The target is an archaeal PIN domain-containing protein.

Target sequence: MIAIDASALACFLLKEEGWREVGEALKEGALSPDLVLKEVSNAILKRFRRGEMSKEEVDAALQALSALTGRALKVEEETKYVEEAIKVAMDRGLTVFDAVYIVFSKGKNLRLMTADDRQAKAASEEGVEVRLIQAKR

Starting antibody Fv, with heavy (HC) and light (LC) chains each numbered sequentially: VH: QVQLQESGPGLVKPSETLSLTCAVSGYSISDGGPLGWIRQPPGKGLEWIGSILVDEGELYNPSLKSRVTISVDTSKNQFSLKLSSVTAADTAVYYCAGTRGLGPMFDNWGQGTLVTVSS VL: QSVLTQPPSVSAAPGQKVTISCSGSSSNIGLFSVSWYQQLPGTAPKKLIYDDNKRLSGIPDRFSGSKSGTSATLGITGLQTGDEADYYCGTLDSSYNIVFGGGTKLEIK

Predicted structure:
């Protein structure tokens, strides 16, 4: 069981470098705040706007996200983490959105899987064990 | 060249389980997009049964969800359909289908196999 | 009743043109890409159009697709006797399930 943020989940859904490592973690079960659904959808939209995906590929990615939700990926309401997330965001120079994943991981006593170096650093500084997905860049 | 081929019994008794296998050649199903089953009762239209997204999970037609299971065997490059508690209304041509990651709508279809549910 | 509504049949003479409509809603055609399939008698469906208006490789340009709001249209020009088939539209619904239209039988007279 692992906590997962939008960067890692998008990496898996879009089959980016390192996606198979995320896939293995998902087989064991993953948790995330429900914010992750909006953030992944926005990441997909950004790729579409940059011409990196066709409309049909967007449809496929959204279908895949639906198939994951409620099975390999469980989501919980984010609202109970917002007050602590504001404090962490102030302390670490993060957005509240990024800080919610850290606070969630801490509250669940789970490692955080991320593909974002800045997120990984901030989570480690908060005492959250991190699994950083390496992407070839 | 991508090919899909259905196999399984053409006759199934009422209340039993309809079981079909689709063999895929021309690509690895571990690397492709959604795989699925569609049926067509004689003289009627297409009905999507369900899809399996090998790494993500399954989606099923809500009208069939309680009776249907789609599974994959990547080592054999095959996937399967089980439909339990069949009745005469389940008599149809059954197609397997897939895509190579272009989208959710299937590109390559098997030739279809008729399954008759009869005593 | 099909979620996507197509006319049960259309007919035209060889060399003529025809359109086949597919009416849906804001929760399917309004959100998602439409595909079109041709099913010749006794055969499996064959995908013609994806992404609303794009032809698959090898599909003649006399087949065209379009979408406006919650409706999609397949156009076929220069009709040939070999075009006699059933035609289906397909897309996703808001639960990401695949839905097909009821099908349209094209008769060449």
């Amino acid at each position: 069981m692992i906590a997962i943020d939008a960067s890692a989940l998008a990496c898996f859904l879009l089959k980016e470098e390192g996606w198979r490592e995320v896939g293995e973690a998902l087989k064991e079960g993953a948790l995330s705040p429900d914010l992750v659904l909006k953030e992944v959808s926005n990441a997909i939209l950004k790729r579409f706007r940059r011409g990196e995906m066709s409309k049909e590929e967007v449809d496929a990615a959204l279908q895949a996200l639906s198939a994951l939700t409620g099975r390999a990926l469980k989501v919980e309401e984010e609202t109970k983490y917002v007050e602590e997330a504001i404090k962490v965001a102030m302390d670490r120079g993060l957005t509240v959105f990024d800080a919610v994943y850290i606070v969630f991981s801490k509250g669940k006593n789970l490692r955080l899987m991320t593909a974002d170096d800045r997120q990984a650093k901030a989570a480690s500084e908060e005492g959250v064990e991190v699994r950083l997905i390496q992407a070839k860049r | 060249q991508v090919q899909l081929q259905e196999s399984g019994p053409g006759l199934v008794k009422p209340s039993e389980t309809l079981s079909l296998t689709c063999a895929v050649s021309g690509y690895s199903i571990s690397d492709g997009g959604p795989l699925g089953w569609i049926r067509q009762p004689p003289g009627k239209g297409l009905e999507w049964i369900g899809s399996i997204l090998v790494d993500e999970g399954e989606l099923y037609n809500p009208s069939l969800k309680s009776r249907v299971t789609i599974s994959v065997d990547t080592s054999k490059n095959q996937f399967s359909l089980k439909l339990s508690s069949v009745t005469a209304a389940d008599t149809a041509v059954y197609y397997c289908a897939g895509t190579r990651g272009l989208g959710p709508m299937f590109d390559n279809w098997g030739q279809g196999t008729l399954v008759t549910v009869s005593s | 009743q099909s979620v996507l509504t197509q006319p049960p049949s259309v007919s035209a003479a060889p060399g003529q043109k025809v359109t086949i409509s597919c009416s849906g809603s804001s929760s399917n055609i309004g959100l998602f890409s439409v595909s079109w399939y041709q099913q010749l008698p006794g055969t499996a469906p064959k995908k013609l159009i994806y992404d609303d208006n794009k032809r698959l490789s090898g599909i003649p340009d006399r087949f065209s697709g379009s979408k406006s709001g919650t409706s999609a249209t397949l156009g076929i020009t220069g009709l040939q006797t070999g075009d006699e088939a059933d035609y289906y539209c397909g897309t996703l619904d808001s639960s990401y399930n695949i839905v097909f239209g009821g099908g349209t039988k094209l008769e060449i007279k």

All structures and binding outcomes here are computed, so experiments might show something different.

## Step 1: HC P34K

In silico, the affinity of the HC P34K variant falls far below that of the starting design, which remains the parent. HC Pro34, in CDR-H1, only grazes target Gln63. With a long, charged lysine in its place, the binder cannot be placed reliably on the target. So slight a contact does not explain the loss, although proline may help shape the loop.

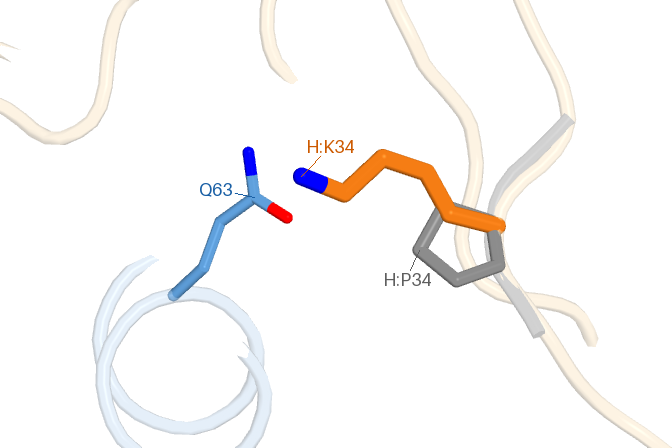
HC P34K near target Gln63, overlaid on the parent's pose, with the old side chain in gray, the new one in orange and the target in blue. These views use one predicted model apiece and draw its polar contacts as dashes; the text counts only contacts that most of the models share.

## Step 2: LC F32L and LC D51K

With LC F32L and LC D51K, the binder is predicted to hold the target much less firmly. In the parent, LC Phe32 in CDR-L1 rests against target Asp59, while LC Asp51 in CDR-L2 skims target Ser54, Lys55 and Glu56. The variant has no dependable binding orientation and is dropped. A positive charge near target Lys55 could be unfavorable, but this step cannot separate that from the loss of the aromatic ring.

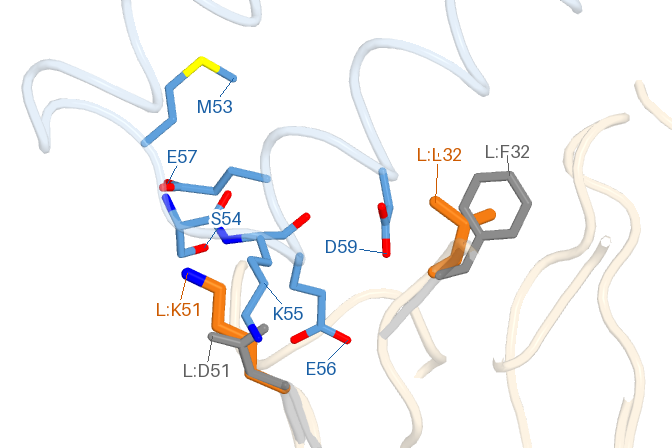
LC F32L and LC D51K, overlaid on the parent's pose, with target Ser54, Lys55, Glu56 and Asp59.

## Step 3: LC S33K

If LC S33K is tested, it is expected to come out far behind the parent. LC Ser33, in CDR-L1, hydrogen-bonds to target Asp59 through both its backbone and its hydroxyl. Lysine could in principle pair with that acid, yet no well-defined complex emerges. The site probably depends on short-range hydrogen-bond geometry that a long side chain cannot reproduce.

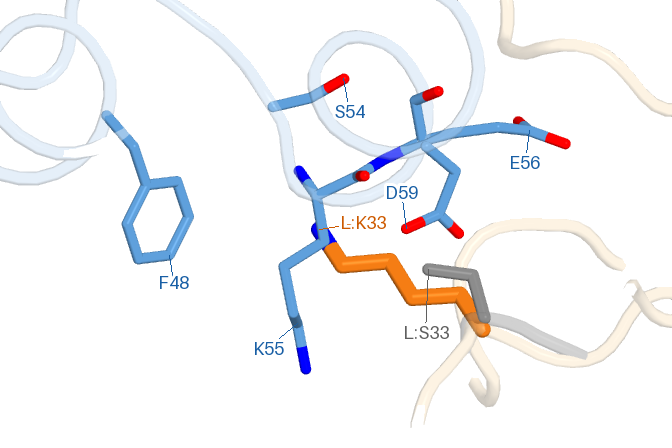
LC S33K, overlaid on the parent's pose, among target Phe48, Lys55, Glu56 and Asp59.

## Step 4: LC F32N

Predicted affinity after LC F32N stands far below that of the parent. The swap replaces the ring lying against target Asp59 with a small polar amide, and the binding mode becomes uncertain. This suggests that the position needs nonpolar bulk, even though its partner on the target is charged.

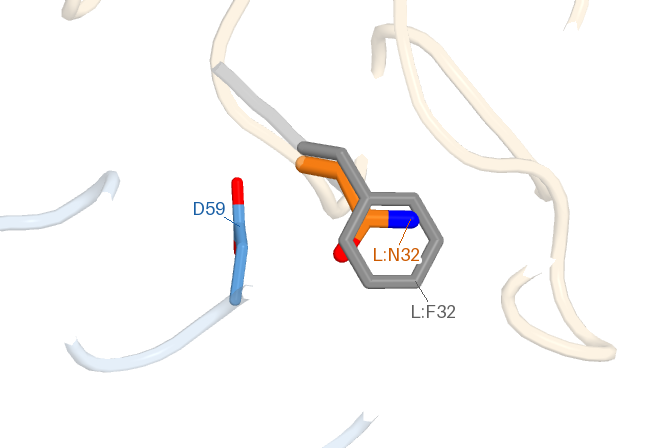
LC F32N beside target Asp59.

## Step 5: HC G101E and LC F32M

For HC G101E with LC F32M, the prediction is sharply reduced binding. HC Gly101, in CDR-H3, lies just within reach of target Glu57, and LC Phe32 meets target Asp59. The variant yields no reliable complex. Glutamate may be repelled by target Glu57 or strain the loop, and methionine may replace the ring poorly, but neither swap is tested alone.

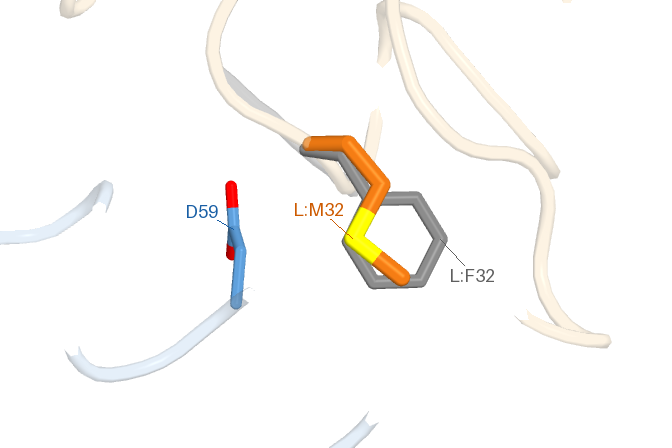
LC F32M, overlaid on the parent's pose, beside target Asp59.

## Step 6: LC S33D

Binding after LC S33D is, by prediction, greatly reduced. Aspartate replaces the hydroxyl that bonds to target Asp59, likely setting like charges side by side, and the binder's placement is left unresolved. Together with the lysine result, this points to a need for a small, neutral residue here. The starting design is still the parent.

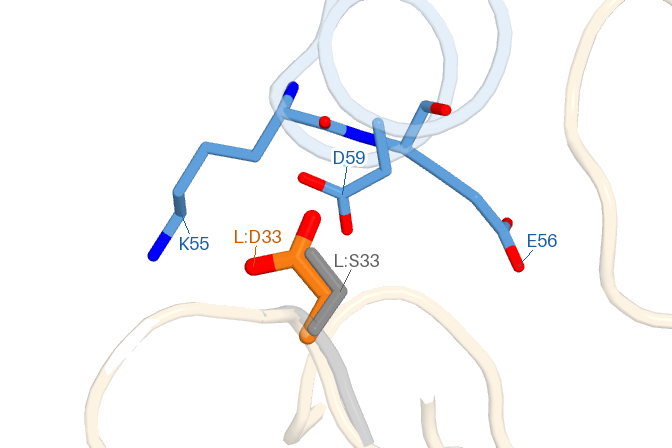
LC S33D, overlaid on the parent's pose, with target Lys55, Glu56 and Asp59.

## Step 7: HC E56V and LC S33T

In silico, the variant with HC E56V and LC S33T improves greatly in affinity, and it becomes the parent. In CDR-H2, HC Glu56 forms a salt bridge with target Lys15 but lies against nonpolar target Phe12, Ala64 and Leu68. Valine gives up the bridge, keeps that packing and adds target Ala67. LC Thr33 preserves the hydrogen bonds to target Asp59 and, with its extra methyl group, also meets target Lys55.

Elsewhere, target Lys15 gains hydrogen bonds to the backbones of HC Asp31 and HC Gly32, along with packing from HC Leu102. HC Leu59 loses contact with target Ala67, as does LC Leu92 with target Asp59. Both swaps plausibly improve nonpolar fit, but the gain cannot be assigned to either.

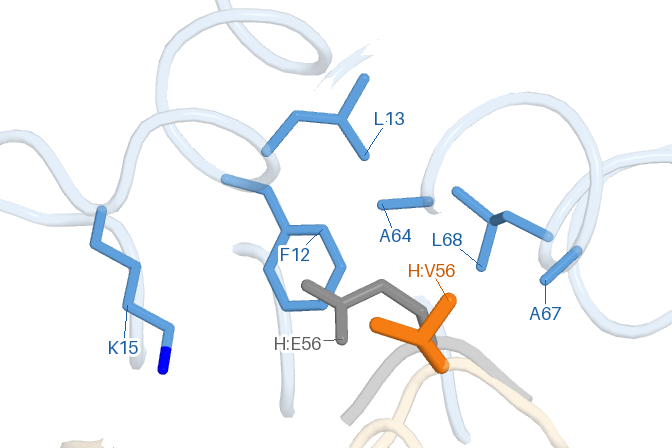
HC E56V among target Phe12, Lys15, Ala64, Ala67 and Leu68.

## Step 8: HC G103S and HC M105L

With HC G103S and HC M105L, both in CDR-H3, the modelled binder holds the target about as firmly as the parent does. HC Gly103 only brushes target Glu56 and Ala60, whereas serine packs against and hydrogen-bonds to that glutamate. HC Met105 has marginal contact with target Glu56, and leucine makes no lasting contact.

LC Asp51 also moves from target Lys55 to Glu56, and HC Pro104 loses target Asp59. These changes may offset one another, and neither swap is kept.

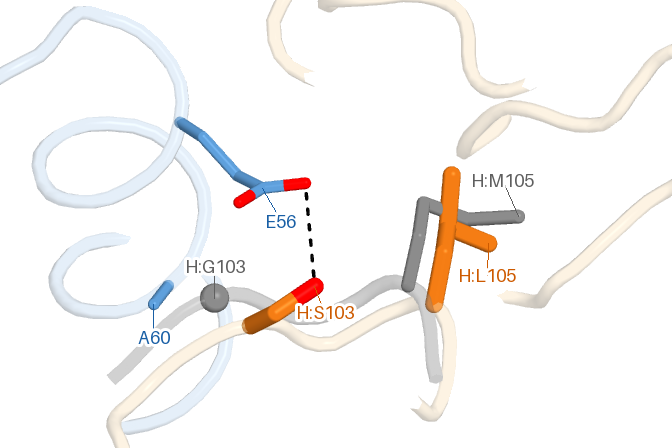
HC G103S and HC M105L with target Glu56 and Ala60.

## Step 9: HC V56Y and HC P104Y

If HC V56Y and HC P104Y are tested together, they are expected to come out roughly level with the parent. HC Tyr56 retains target Phe12 and Ala64, trades target Ala67 and Leu68 for Leu13 and Lys15, and hydrogen-bonds to the backbone of target Leu13. In CDR-H3, HC Tyr104 keeps proline's contacts with target Glu56, Asp59 and Ala60, adding a backbone hydrogen bond to the glutamate.

HC Asp55 gains a salt bridge to target Lys15, but CDR-H1 loses its bonds to target Lys15 and Arg20. The larger rings appear to redistribute contacts without net benefit, so the parent stays.

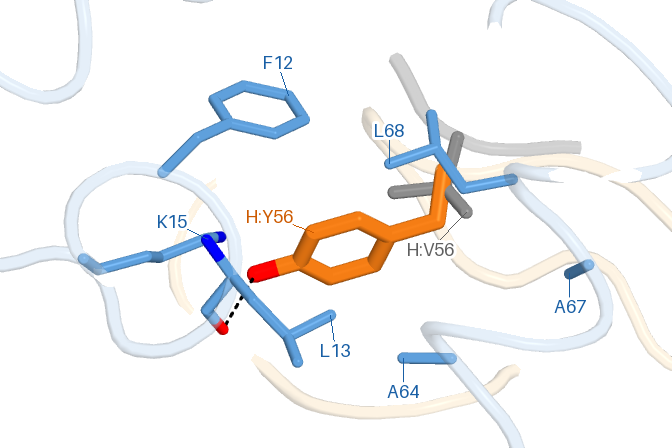
HC V56Y among target Phe12, Leu13, Lys15, Ala64, Ala67 and Leu68.

## Step 10: HC V54L

Computed affinity after HC V54L stands above that of the parent, and the swap is carried forward. HC Val54, in CDR-H2, has no persistent contact with the target. Leucine, longer by a carbon, reaches target Phe12, Leu13, Lys15, Trp19 and Ala64, and covering this largely hydrophobic patch is the likely source of the gain.

Nearby, HC Val56 exchanges target Ala64 and Ala67 for Lys27, and HC Leu59 regains target Ala67. The HC Ser30 backbone now bonds to target Arg20, while HC Gly32 releases target Lys15.

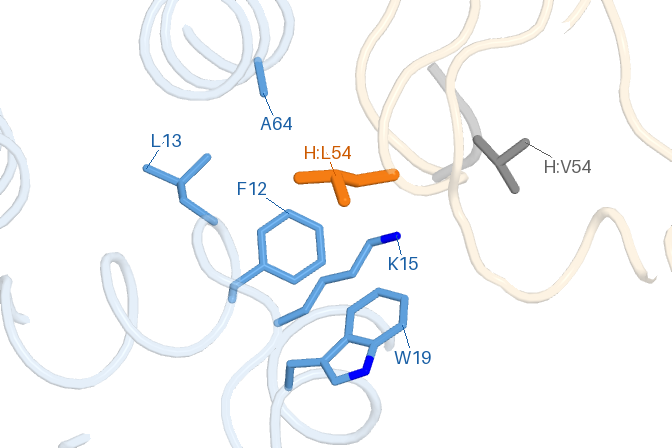
HC V54L with target Phe12, Leu13, Lys15, Trp19 and Ala64.

## Step 11: HC L59I and LC L31R

For HC L59I with LC L31R, the prediction is little change in binding. HC Leu59, in CDR-H2, lies against target Gln63 and Ala67, which isoleucine scarcely reaches. In CDR-L1, LC Arg31 keeps leucine's hydrogen bond to target Lys55, probably because that bond uses the binder's backbone. The pair is tolerated but not adopted.

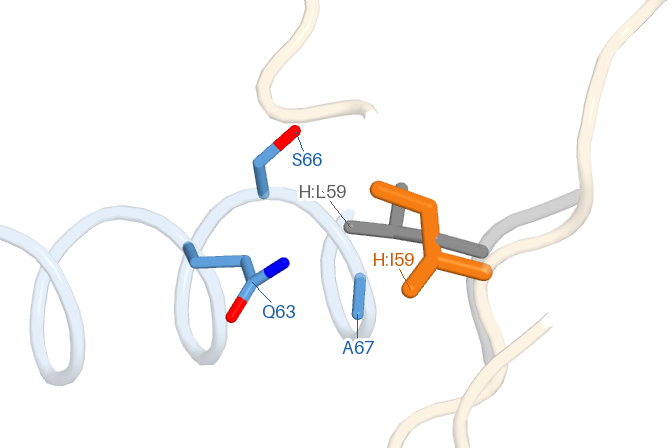
HC L59I beside target Gln63, Ser66 and Ala67.

## Step 12: LC F32L

Binding after LC F32L is, as modelled, essentially unchanged, and the parent keeps phenylalanine. Leucine sits against target Asp59 as the ring does, suggesting that nonpolar bulk suffices without aromaticity. This casts suspicion on LC D51K in step 2, although the parent has changed since then.

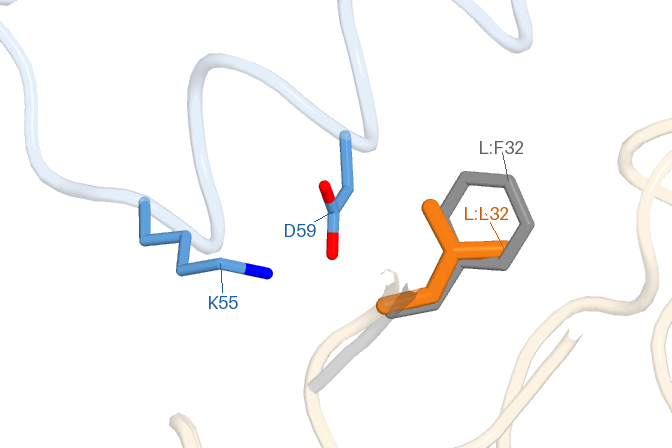
LC F32L with target Lys55 and Asp59.

## Step 13: HC P34K

In silico, HC P34K on the current parent causes a steep decline in affinity. Here proline has no stable target contact, while lysine hydrogen-bonds to target Gln63. The binder shifts, however, losing the backbone bonds from HC Ser30 to target Arg20 and from HC Asp31 to target Lys15, as well as HC Leu53's packing against target Gln63. As in step 1, either losing proline's rigidity or making room for lysine may disturb CDR-H1.

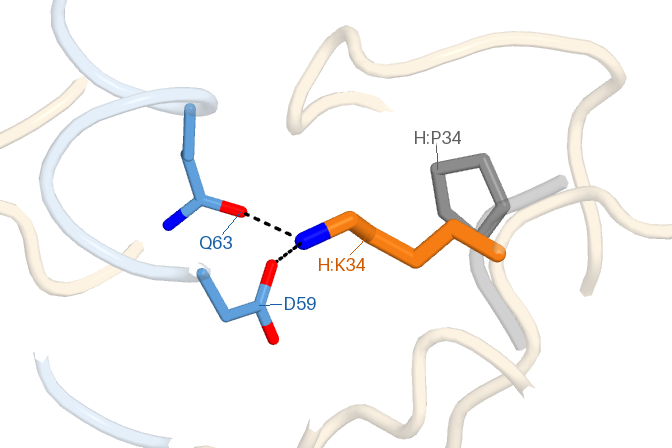
HC P34K with target Asp59 and Gln63, the parent overlaid on the variant's pose.

## Step 14: LC L92I

With LC L92I, the binder is predicted to hold the target about as firmly as before. At this CDR-L3 position, both isomers contact target Asp59 and Gln63. Across the interface, HC Leu53 trades target Gln63 for Phe12 and Leu68, HC Asp55 gains packing against target Lys27, and HC Leu54 loses target Leu13 and Lys15. The local contacts do not explain these distant changes, and the swap is not kept.

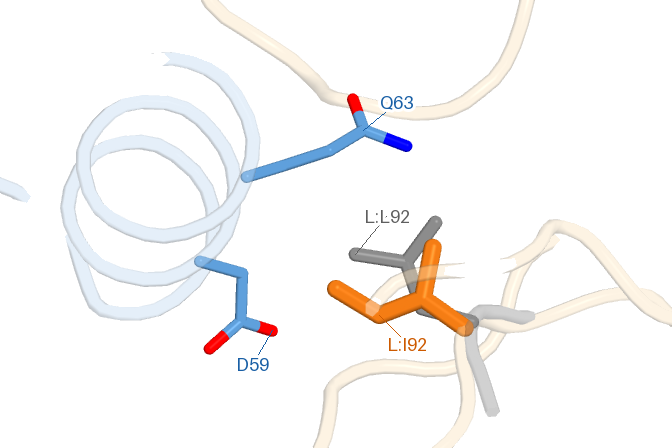
LC L92I beside target Asp59 and Gln63.

## Step 15: HC S30D

If HC S30D is tested, it is expected to finish about level with the parent. Aspartate keeps serine's backbone hydrogen bond from CDR-H1 to target Arg20 and adds a salt bridge to the same residue. The cost of pulling water away from both charges may cancel the attraction, and serine is retained.

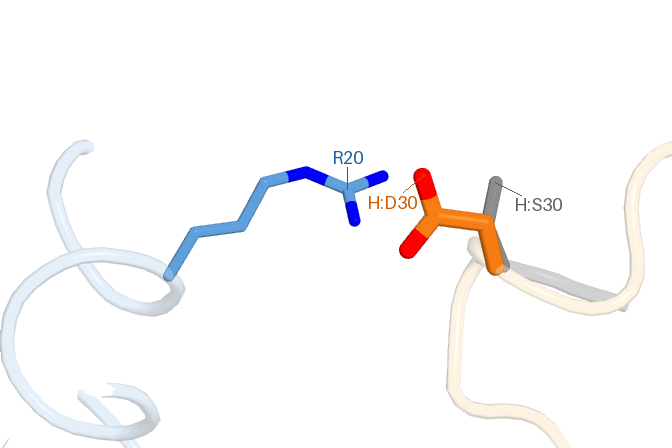
HC S30D beside target Arg20.

## The final design

The best design is the one from step 10. It carries HC V54L, HC E56V and LC S33T, and its predicted binding is far better than that of the starting design.

Final sequence: VH: QVQLQESGPGLVKPSETLSLTCAVSGYSISDGGPLGWIRQPPGKGLEWIGSILLDVGELYNPSLKSRVTISVDTSKNQFSLKLSSVTAADTAVYYCAGTRGLGPMFDNWGQGTLVTVSS VL: QSVLTQPPSVSAAPGQKVTISCSGSSSNIGLFTVSWYQQLPGTAPKKLIYDDNKRLSGIPDRFSGSKSGTSATLGITGLQTGDEADYYCGTLDSSYNIVFGGGTKLEIK

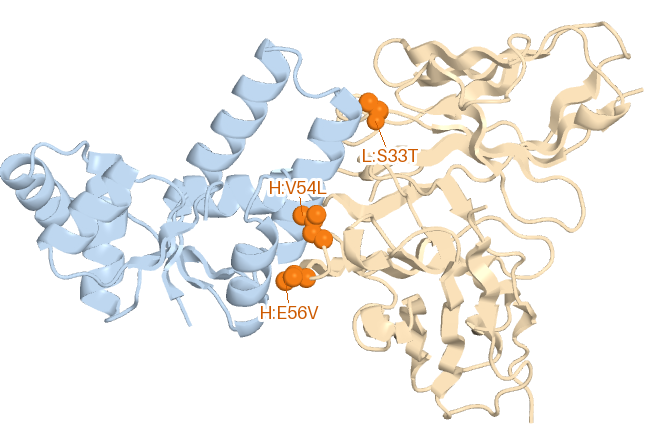
The final complex, with the target in pale blue, the binder in pale orange and the side chains from HC V54L, HC E56V and LC S33T as orange spheres.

## What the target wants from a binder

The predictions favor nonpolar CDR-H2 side chains over the patch formed by target Phe12, Leu13, Trp19, Ala64 and Leu68. HC Leu54 gives the only gain traced to a single swap, while HC Val56 shares its credit with LC Thr33. Polar contacts border this patch: HC Asp55 and HC Glu58 pair with target Lys27 and Arg71, respectively, and the CDR-H1 backbone bonds to target Lys15 and Arg20.

Around target Asp59, the predictions favor a small hydroxyl side chain at LC position 33 and a sizeable hydrophobic one, phenylalanine or leucine, at LC position 32. Leucine and isoleucine both serve at LC position 92. LC Tyr96 covers target Leu62, Gln63 and Ser66, and HC Pro104 meets target Glu56 and Ala60.

The swaps to avoid are lysine at HC position 34, asparagine at LC position 32, and lysine or aspartate at LC position 33. LC D51K and HC G101E are also suspect, though neither is tested alone. Added hydrogen bonds or salt bridges do not reliably improve predicted binding, whereas extending nonpolar contact while preserving the bonds to target Asp59 accompanies both gains.